Nanobody variants against a deazaflavin-dependent oxidoreductase

The target is a deazaflavin-dependent oxidoreductase of the nitroreductase family, from Actinomycetota: MTNLILTVKGRRSGRWLRTGLFFGEDDGRYILVASGSAVTHTHPDWYLNVVANPGVGVQILAERFRARARTAEGPERDRLWRKMTALAPVYRTYEARSRRQIPVVILERV

The starting nanobody, numbered sequentially along its chain, is: EVQLVESGGGLVQAGGSLRLSCVASGIITDENRLAWYRQPPGNERDWVATIFLSYTIYADSVKGRFTVSRDNAKNTLYLQMNSLEPEDTATYYCWDQVRGIWGQGTLVTVSS

This is the structural model for those sequences.
């Protein structure tokens, strides 16, 4: 299973917004890559919303649950980055084009 | 500058079908993360569907009725919309995440 629906509170609007994202799994946690734009070099809106409002909804198939999001840092980020690039090698292409470090987000079911 | 141009919108009765197209003026590959959004009258843009690599993902409200696809040779993203309902009435936009660009939108009106 490689896709989830993320529900996150908009940082500006305050409304609950949904988006479909590719995900990986690690130690019972769900891993997202905030690829963003390689042209404007910006983080995607869903990531900015997650930073502002880390309590999120997650749906995988019919299962819905709440999770808490955080941005992976340091060695944890590096390990998860390698895991995610193994799943989807295109992320290395995005990294090479990006003027920013692409965030790796960990979702932990609460 | 690459542009995205949607077409195929119009007036359709409930239960009907439409196929939307989004033509890019530049190259589309599987590496582009492309999506359809819709903006119902008086509301925010809502996510509809995403295509990335070989994967497709749909909002619950459209799952089983809408199909997203692309033809890289034609630089075109498609949205096949079947079993349309009045709640599907919206301006539909395509989005290229990698380039950070939106199309201008195409209006779909579903009458009961």
């Amino acid at each position: 299973m490689t896709n989830l629906i993320l529900t996150v509170k908009g940082r500006r609007s305050g409304r609950w917004l949904r988006t479909g994202l590719f995900f990986g799994e690690d130690d019972g946690r769900y891993i997202l890559v905030a690829s963003g734009s390689a042209v404007t070099h910006t983080h995607p809106d869903w990531y900015l919303n997650v930073v502002a409002n880390p309590g999120v909804g997650v749906q995988i198939l019919a299962e819905r649950f709440r999770a808490r999001a955080r941005t992976a840092e340091g060695p944890e980020r590096d390990r998860l980055w390698r895991k995610m690039t193994a799943l989807a090698p295109v992320y290395r292409t995005y990294e090479a084009r990006s003027r920013r470090q692409i965030p790796v987000v960990i979702l932990e079911r609460v | 500058e690459v542009q995205l141009v949607e077409s195929g919108g119009g007036l359709v009765q409930a239960g009907g079908s439409l196929r939307l197209s989004c033509v890019a003026s530049g190259i589309i590959t599987d590496e582009n993360r492309l999506a359809w959004y819709r903006q119902p009258p008086g509301n925010e843009r809502d996510w509809v569907a995403t295509i990335f690599l070989s994967y497709t993902i749909y909002a619950d409200s459209v799952k089983g009725r809408f199909t997203v696809s692309r033809d890289n040779a034609k630089n075109t993203l498609y949205l096949q919309m079947n079993s349309l309902e009045p709640e599907d009435t919206a301006t539909y936009y395509c989005w290229d995440q990698v380039r950070g660009i939106w199309g201008q939108g195409t209006l779909v009106t579903v009458s009961s």

All structures and binding effects here are computed predictions that only experiments could confirm.

V98P: keep or toss? Toss; predicted binding worsens against the starting design, which remains the reference. In the binder's CDR3, V98 hydrogen-bonds through its backbone to target S37 and A38 and rests against Y94. The variant cannot be placed reliably, perhaps because proline lacks a backbone NH and restricts the loop's shape.

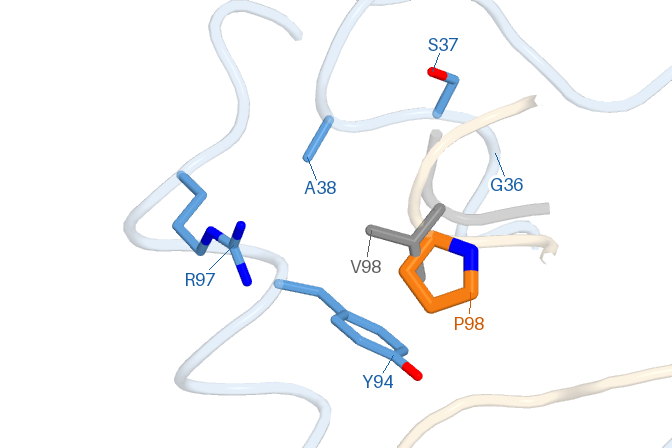
V98P near target S37, A38 and Y94, with the old side chain gray, the new one orange and target residues blue. These views use one predicted model apiece and draw its polar contacts as dashes; the description keeps to bonds found in a majority of the models.

Does E31M reduce the binder's affinity? Yes, it is predicted to, so the reference stands. E31, in CDR1, lies against target V90, and its backbone hydrogen-bonds to Y94. With methionine the binding mode becomes uncertain. This spot may prefer a polar side chain, though the contacts do not show why.

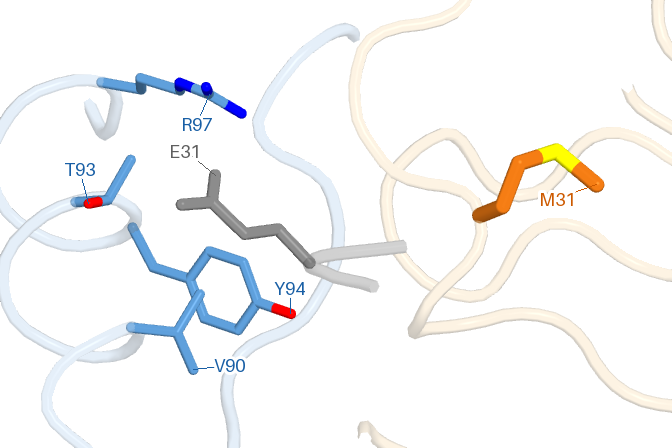
E31M laid onto the earlier design's pose, beside target V90, T93 and Y94.

Is the R99L variant likely to gain or lose affinity? It is likely to gain, and it becomes the reference. The CDR3 arginine leans on target V39, whereas leucine only grazes S37 and V39. The contacts do not explain the gain, although an uncharged residue may be a better neighbour for valine.

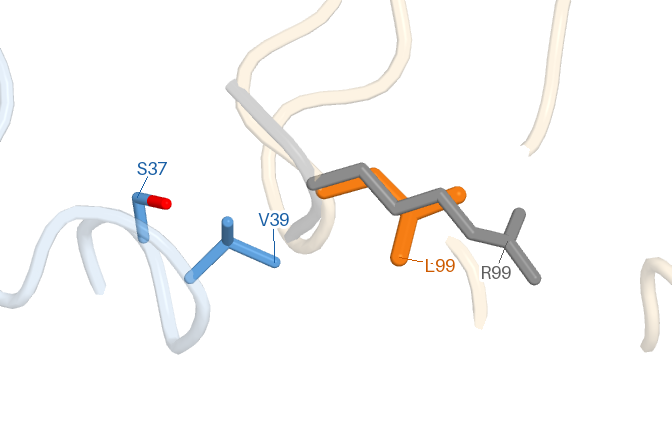
R99L beside target S37 and V39.

After I57P, how well does this binder bind? Probably far less well than the reference, so the change is dropped. I57, in CDR2, fits against N3, I5 and G20 on the target's strands. No dependable arrangement emerges with proline, which plausibly bends the backbone and gives up isoleucine's fit.

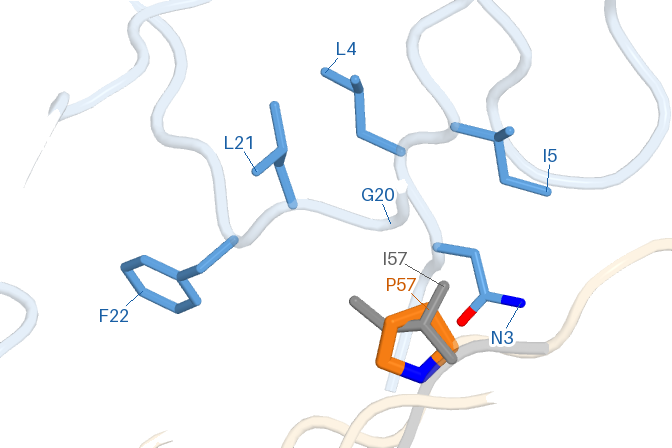
I57P near target N3, I5 and G20.

Is G100L one to keep or to toss? Toss; modelled binding worsens sharply. G100, in CDR3, just brushes target S37, and with leucine there the complex is no longer predicted with confidence. Glycine may permit a backbone shape or a close approach that larger residues hinder.

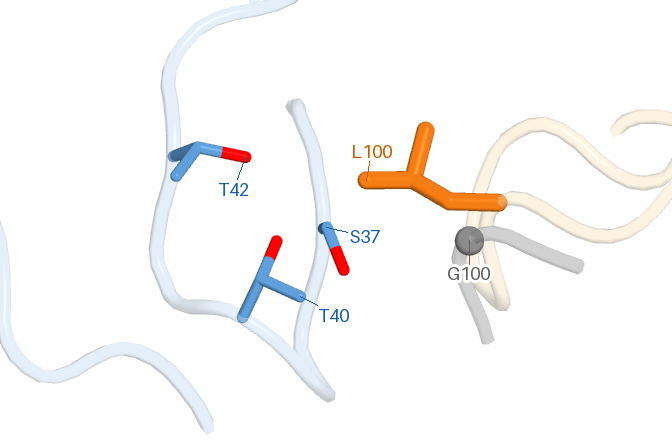
G100L near target S37, T40 and T42.

Does R33L lower affinity for the target? Yes, the predicted drop is large, and the reference is unchanged. R33, in CDR1, hydrogen-bonds to the backbone of target G20 and lies along L21. The variant's position on the target is unresolved. Leucine has no polar group to offer that backbone, which may be the difficulty.

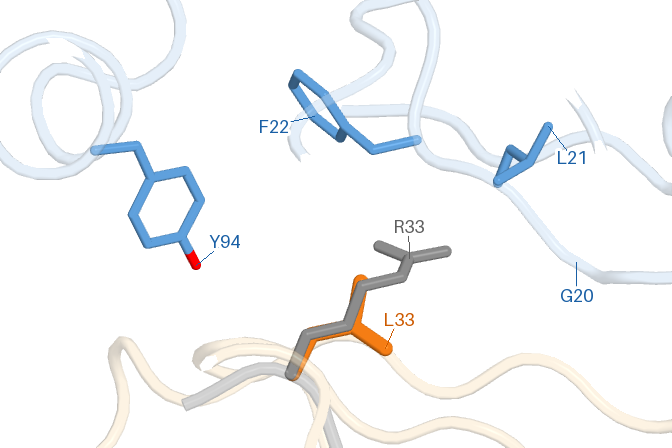
R33L laid onto the earlier design's pose, near target G20 and L21.

Should Y58V/V98W be expected to gain or lose affinity? To gain, and both changes enter the reference. CDR2 position 58 only skims target I5 with either residue. W98 keeps valine's backbone bonds to target S37 and A38 and its contact with Y94, while also pressing against A38 and R97. The backbone of binder T56 gains a hydrogen bond to target N3. The broad indole ring could be helping, but neither change is tested alone, so the credit belongs to the pair.

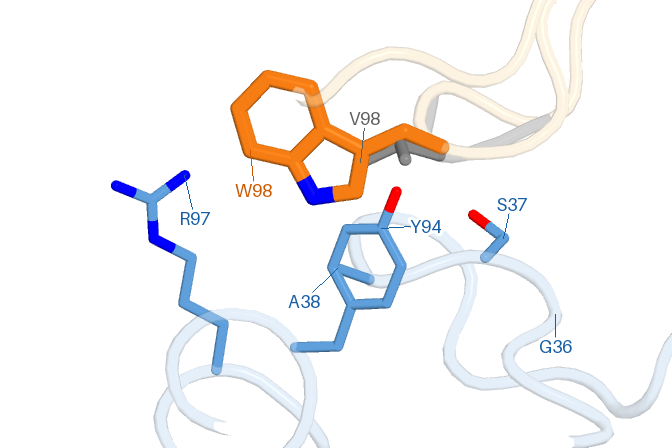
V98W among target S37, A38, Y94 and R97.

How well does the binder bind after I57L? Probably much less well, so isoleucine stays. Leucine still meets target N3, L4 and G20 but loses I5. The T56 bond to target N3 also disappears, as does binder F52's contact with target Y91. Since proline fares badly too, the site appears to favor isoleucine's particular shape, with its branch close to the backbone.

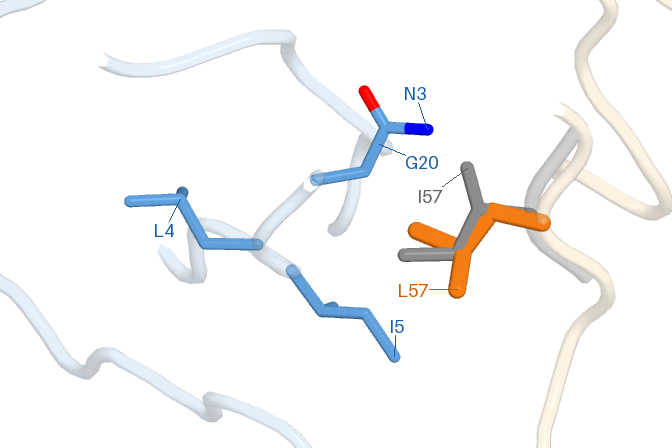
I57L beside target N3, L4, I5 and G20.

E31H: keep or toss? Either; predicted binding is essentially unaffected, and the reference retains E31. Histidine preserves the contact with target V90 and the backbone bond to Y94. Set beside the methionine result, this suggests that polarity matters more here than negative charge.

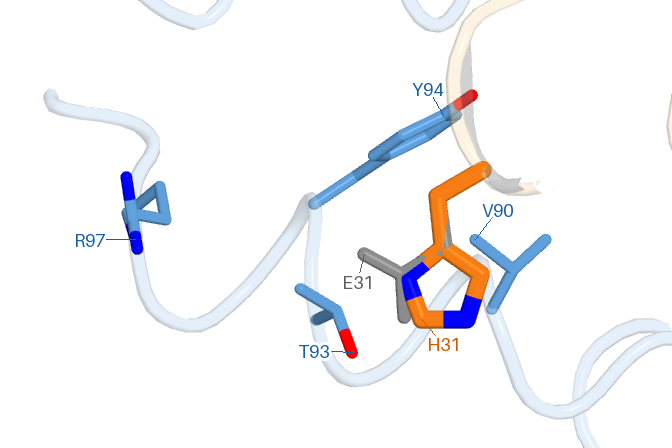
E31H beside target V90, T93 and Y94.

Does L99Y reduce affinity? No, it raises the predicted affinity and gives a new reference. Like leucine, tyrosine touches target S37 and V39 only lightly, and it also brushes T40. The clearer differences lie nearby: binder Q97 gains hydrogen bonds to target S35 and the G36 backbone, and W98 gains a backbone-to-backbone bond with V39. Tyrosine may help indirectly, by seating CDR3 better against this target loop.

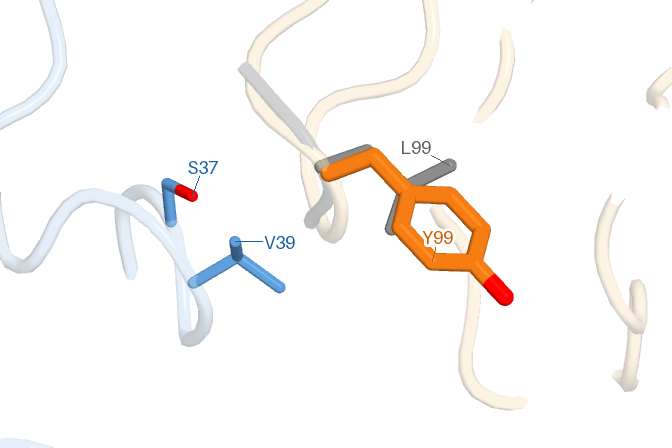
L99Y beside target S37 and V39.

Is G100Y likely to gain or lose affinity? It is likely to lose, so glycine stays. Where glycine merely skims target S37, tyrosine settles against S37 and T40 and hydrogen-bonds to D45. These added contacts do not explain the loss. As with leucine, the cost may come from giving up glycine's flexibility or small size.

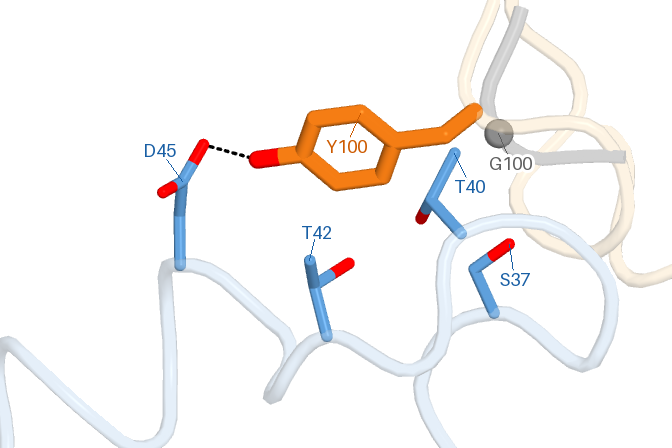
G100Y near target S37, T40 and D45.

After Q97W, how well does this binder bind? Probably far worse than the reference, and the change is discarded. Q97, in CDR3, nestles against target G36 and hydrogen-bonds to its backbone and to S35. The tryptophan variant has no trustworthy docked position. Its rigid ring is presumably too bulky here and unable to reproduce the amide's bonds.

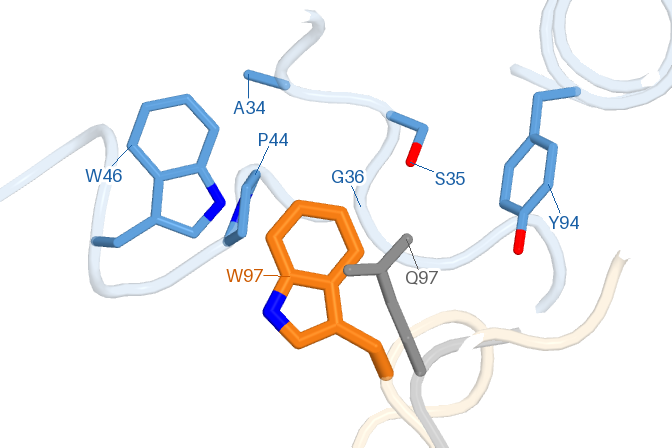
Q97W laid onto the earlier design's pose, near target S35, G36 and Y94.

Keep or toss Y55F? Either, as computed binding is about the same; the reference keeps Y55. This CDR2 tyrosine lies against target T2 and F22, and phenylalanine holds on to F22 alone. The ring's contact with F22 seems more important than the hydroxyl.

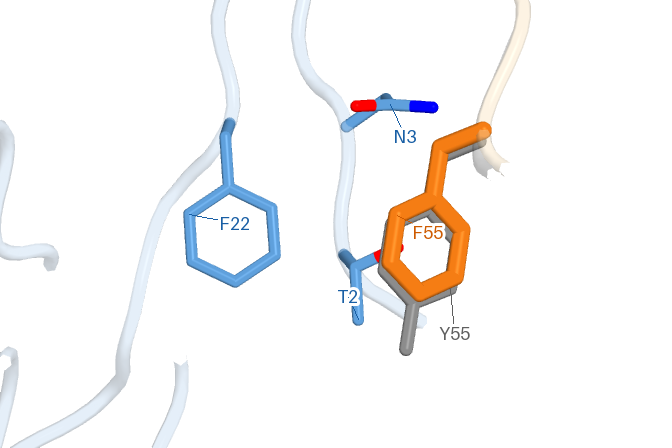
Y55F beside target T2 and F22.

Does T50Y/G100A weaken affinity? Yes, it is predicted to weaken it greatly, and neither change is kept. In CDR2, T50 has only a glancing contact with target G20, while Y50 lies against G20 and L21 and hydrogen-bonds to the F22 backbone. A100 trades glycine's light touch on target S37 for contact with T40. The new contacts do not account for the loss. Earlier results at position 100 make alanine a suspect, but the two effects cannot be separated.

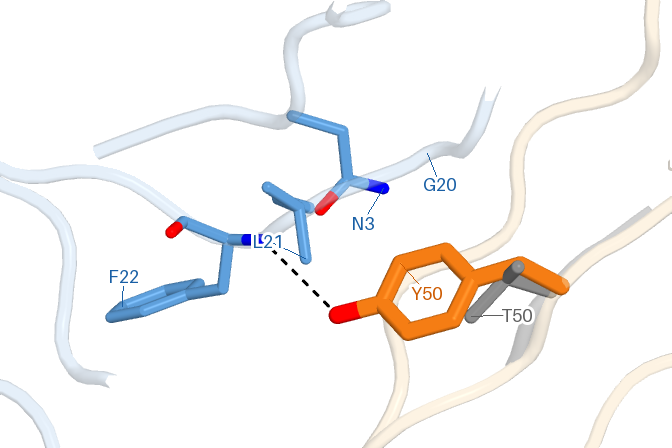
T50Y near target G20, L21 and F22.

Is R33H likely to gain or lose affinity? Likely neither, so the reference keeps R33. Histidine gives up arginine's hydrogen bond to the target G20 backbone and only grazes G20, L21 and Y94. However, binder T50 now bonds to that backbone. This handover may be why histidine is tolerated where leucine is not.

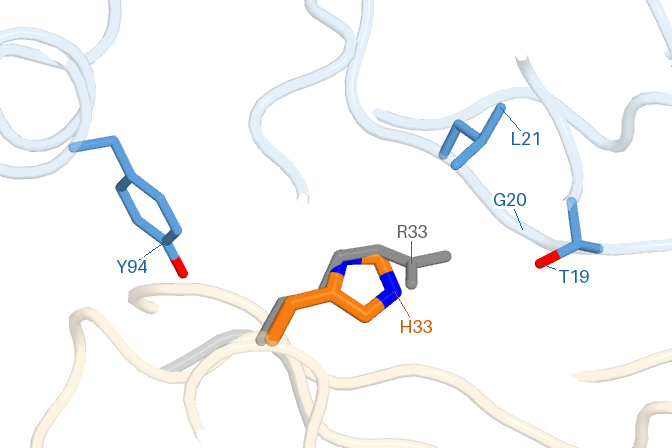
R33H near target G20, L21 and Y94.

How well does the binder bind after F52L? Probably better than before, and the variant becomes the reference. In CDR2, F52 contacts target F22, V90 and Y91; leucine keeps F22, leaves the other two and meets M1. Binder Y55 shifts from target T2 to M1, binder I57 exchanges I5 for L21 and F22, and Q97 loses its bond to S35. The smaller side chain may let CDR2 settle more closely around target F22.

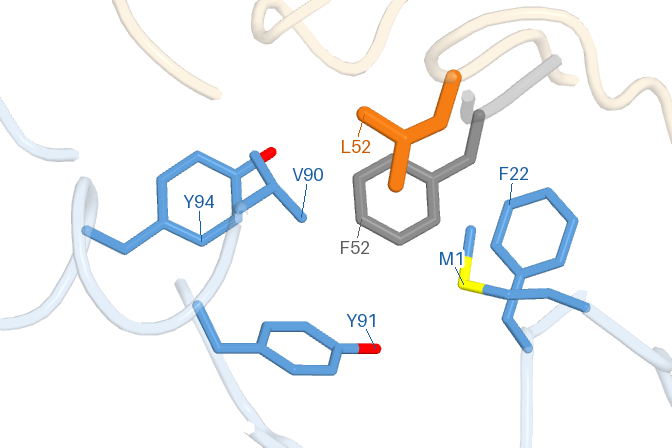
F52L among target M1, F22, V90 and Y91.

Which design is best overall? It is this last reference, which carries F52L/Y58V/V98W/R99Y relative to the start. It is predicted to bind far better than the starting nanobody, with a confidently modelled interface.

Its sequence is: EVQLVESGGGLVQAGGSLRLSCVASGIITDENRLAWYRQPPGNERDWVATILLSYTIVADSVKGRFTVSRDNAKNTLYLQMNSLEPEDTATYYCWDQWYGIWGQGTLVTVSS

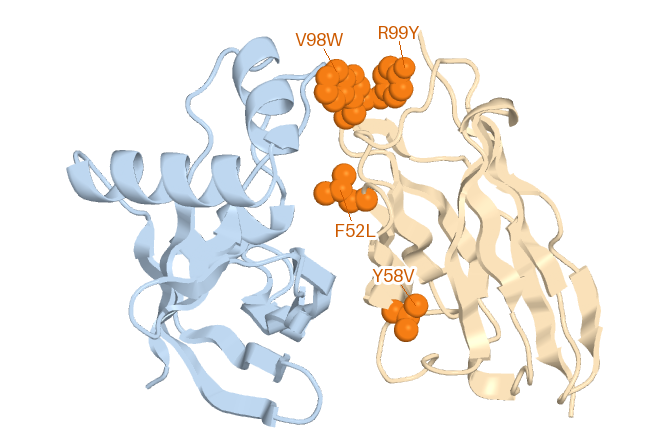
The final complex, with the target pale blue, the binder pale orange and side chains that differ from the start as orange spheres.

What does this target want from a binder? The predictions favor hydrophobic side chains of the right shape against its N-terminus and strands: leucine at binder position 52 and an aromatic ring at 55 against target M1 and F22, and isoleucine at 57 against N3, G20, L21 and F22. The framework contributes too, with W47 covering target I5 and R18 to G20, E44 forming a salt bridge with R15, and D60 pairing with Q59 and R64. These framework positions are never varied, so their importance is untested.

In CDR3, the predictions favor glutamine at 97 to bond with the target G36 backbone, tyrosine at 99 beside V39, and glycine at 100. Tryptophan at 98, introduced together with V58, bonds through its backbone to target S37, A38 and V39 and lays its ring against the helix bearing T93, Y94 and R97. In CDR1 they favor polar residues: glutamate or histidine at 31 by target V90 and Y94, and arginine or histidine at 33 by G20.

They disfavor proline at 57 or 98, leucine at 33 or 57, methionine at 31, tryptophan at 97, bulky residues at 100 and the T50Y/G100A pair. Added contacts alone do not ensure better predicted binding, so each change is best judged along with what happens to its neighbours.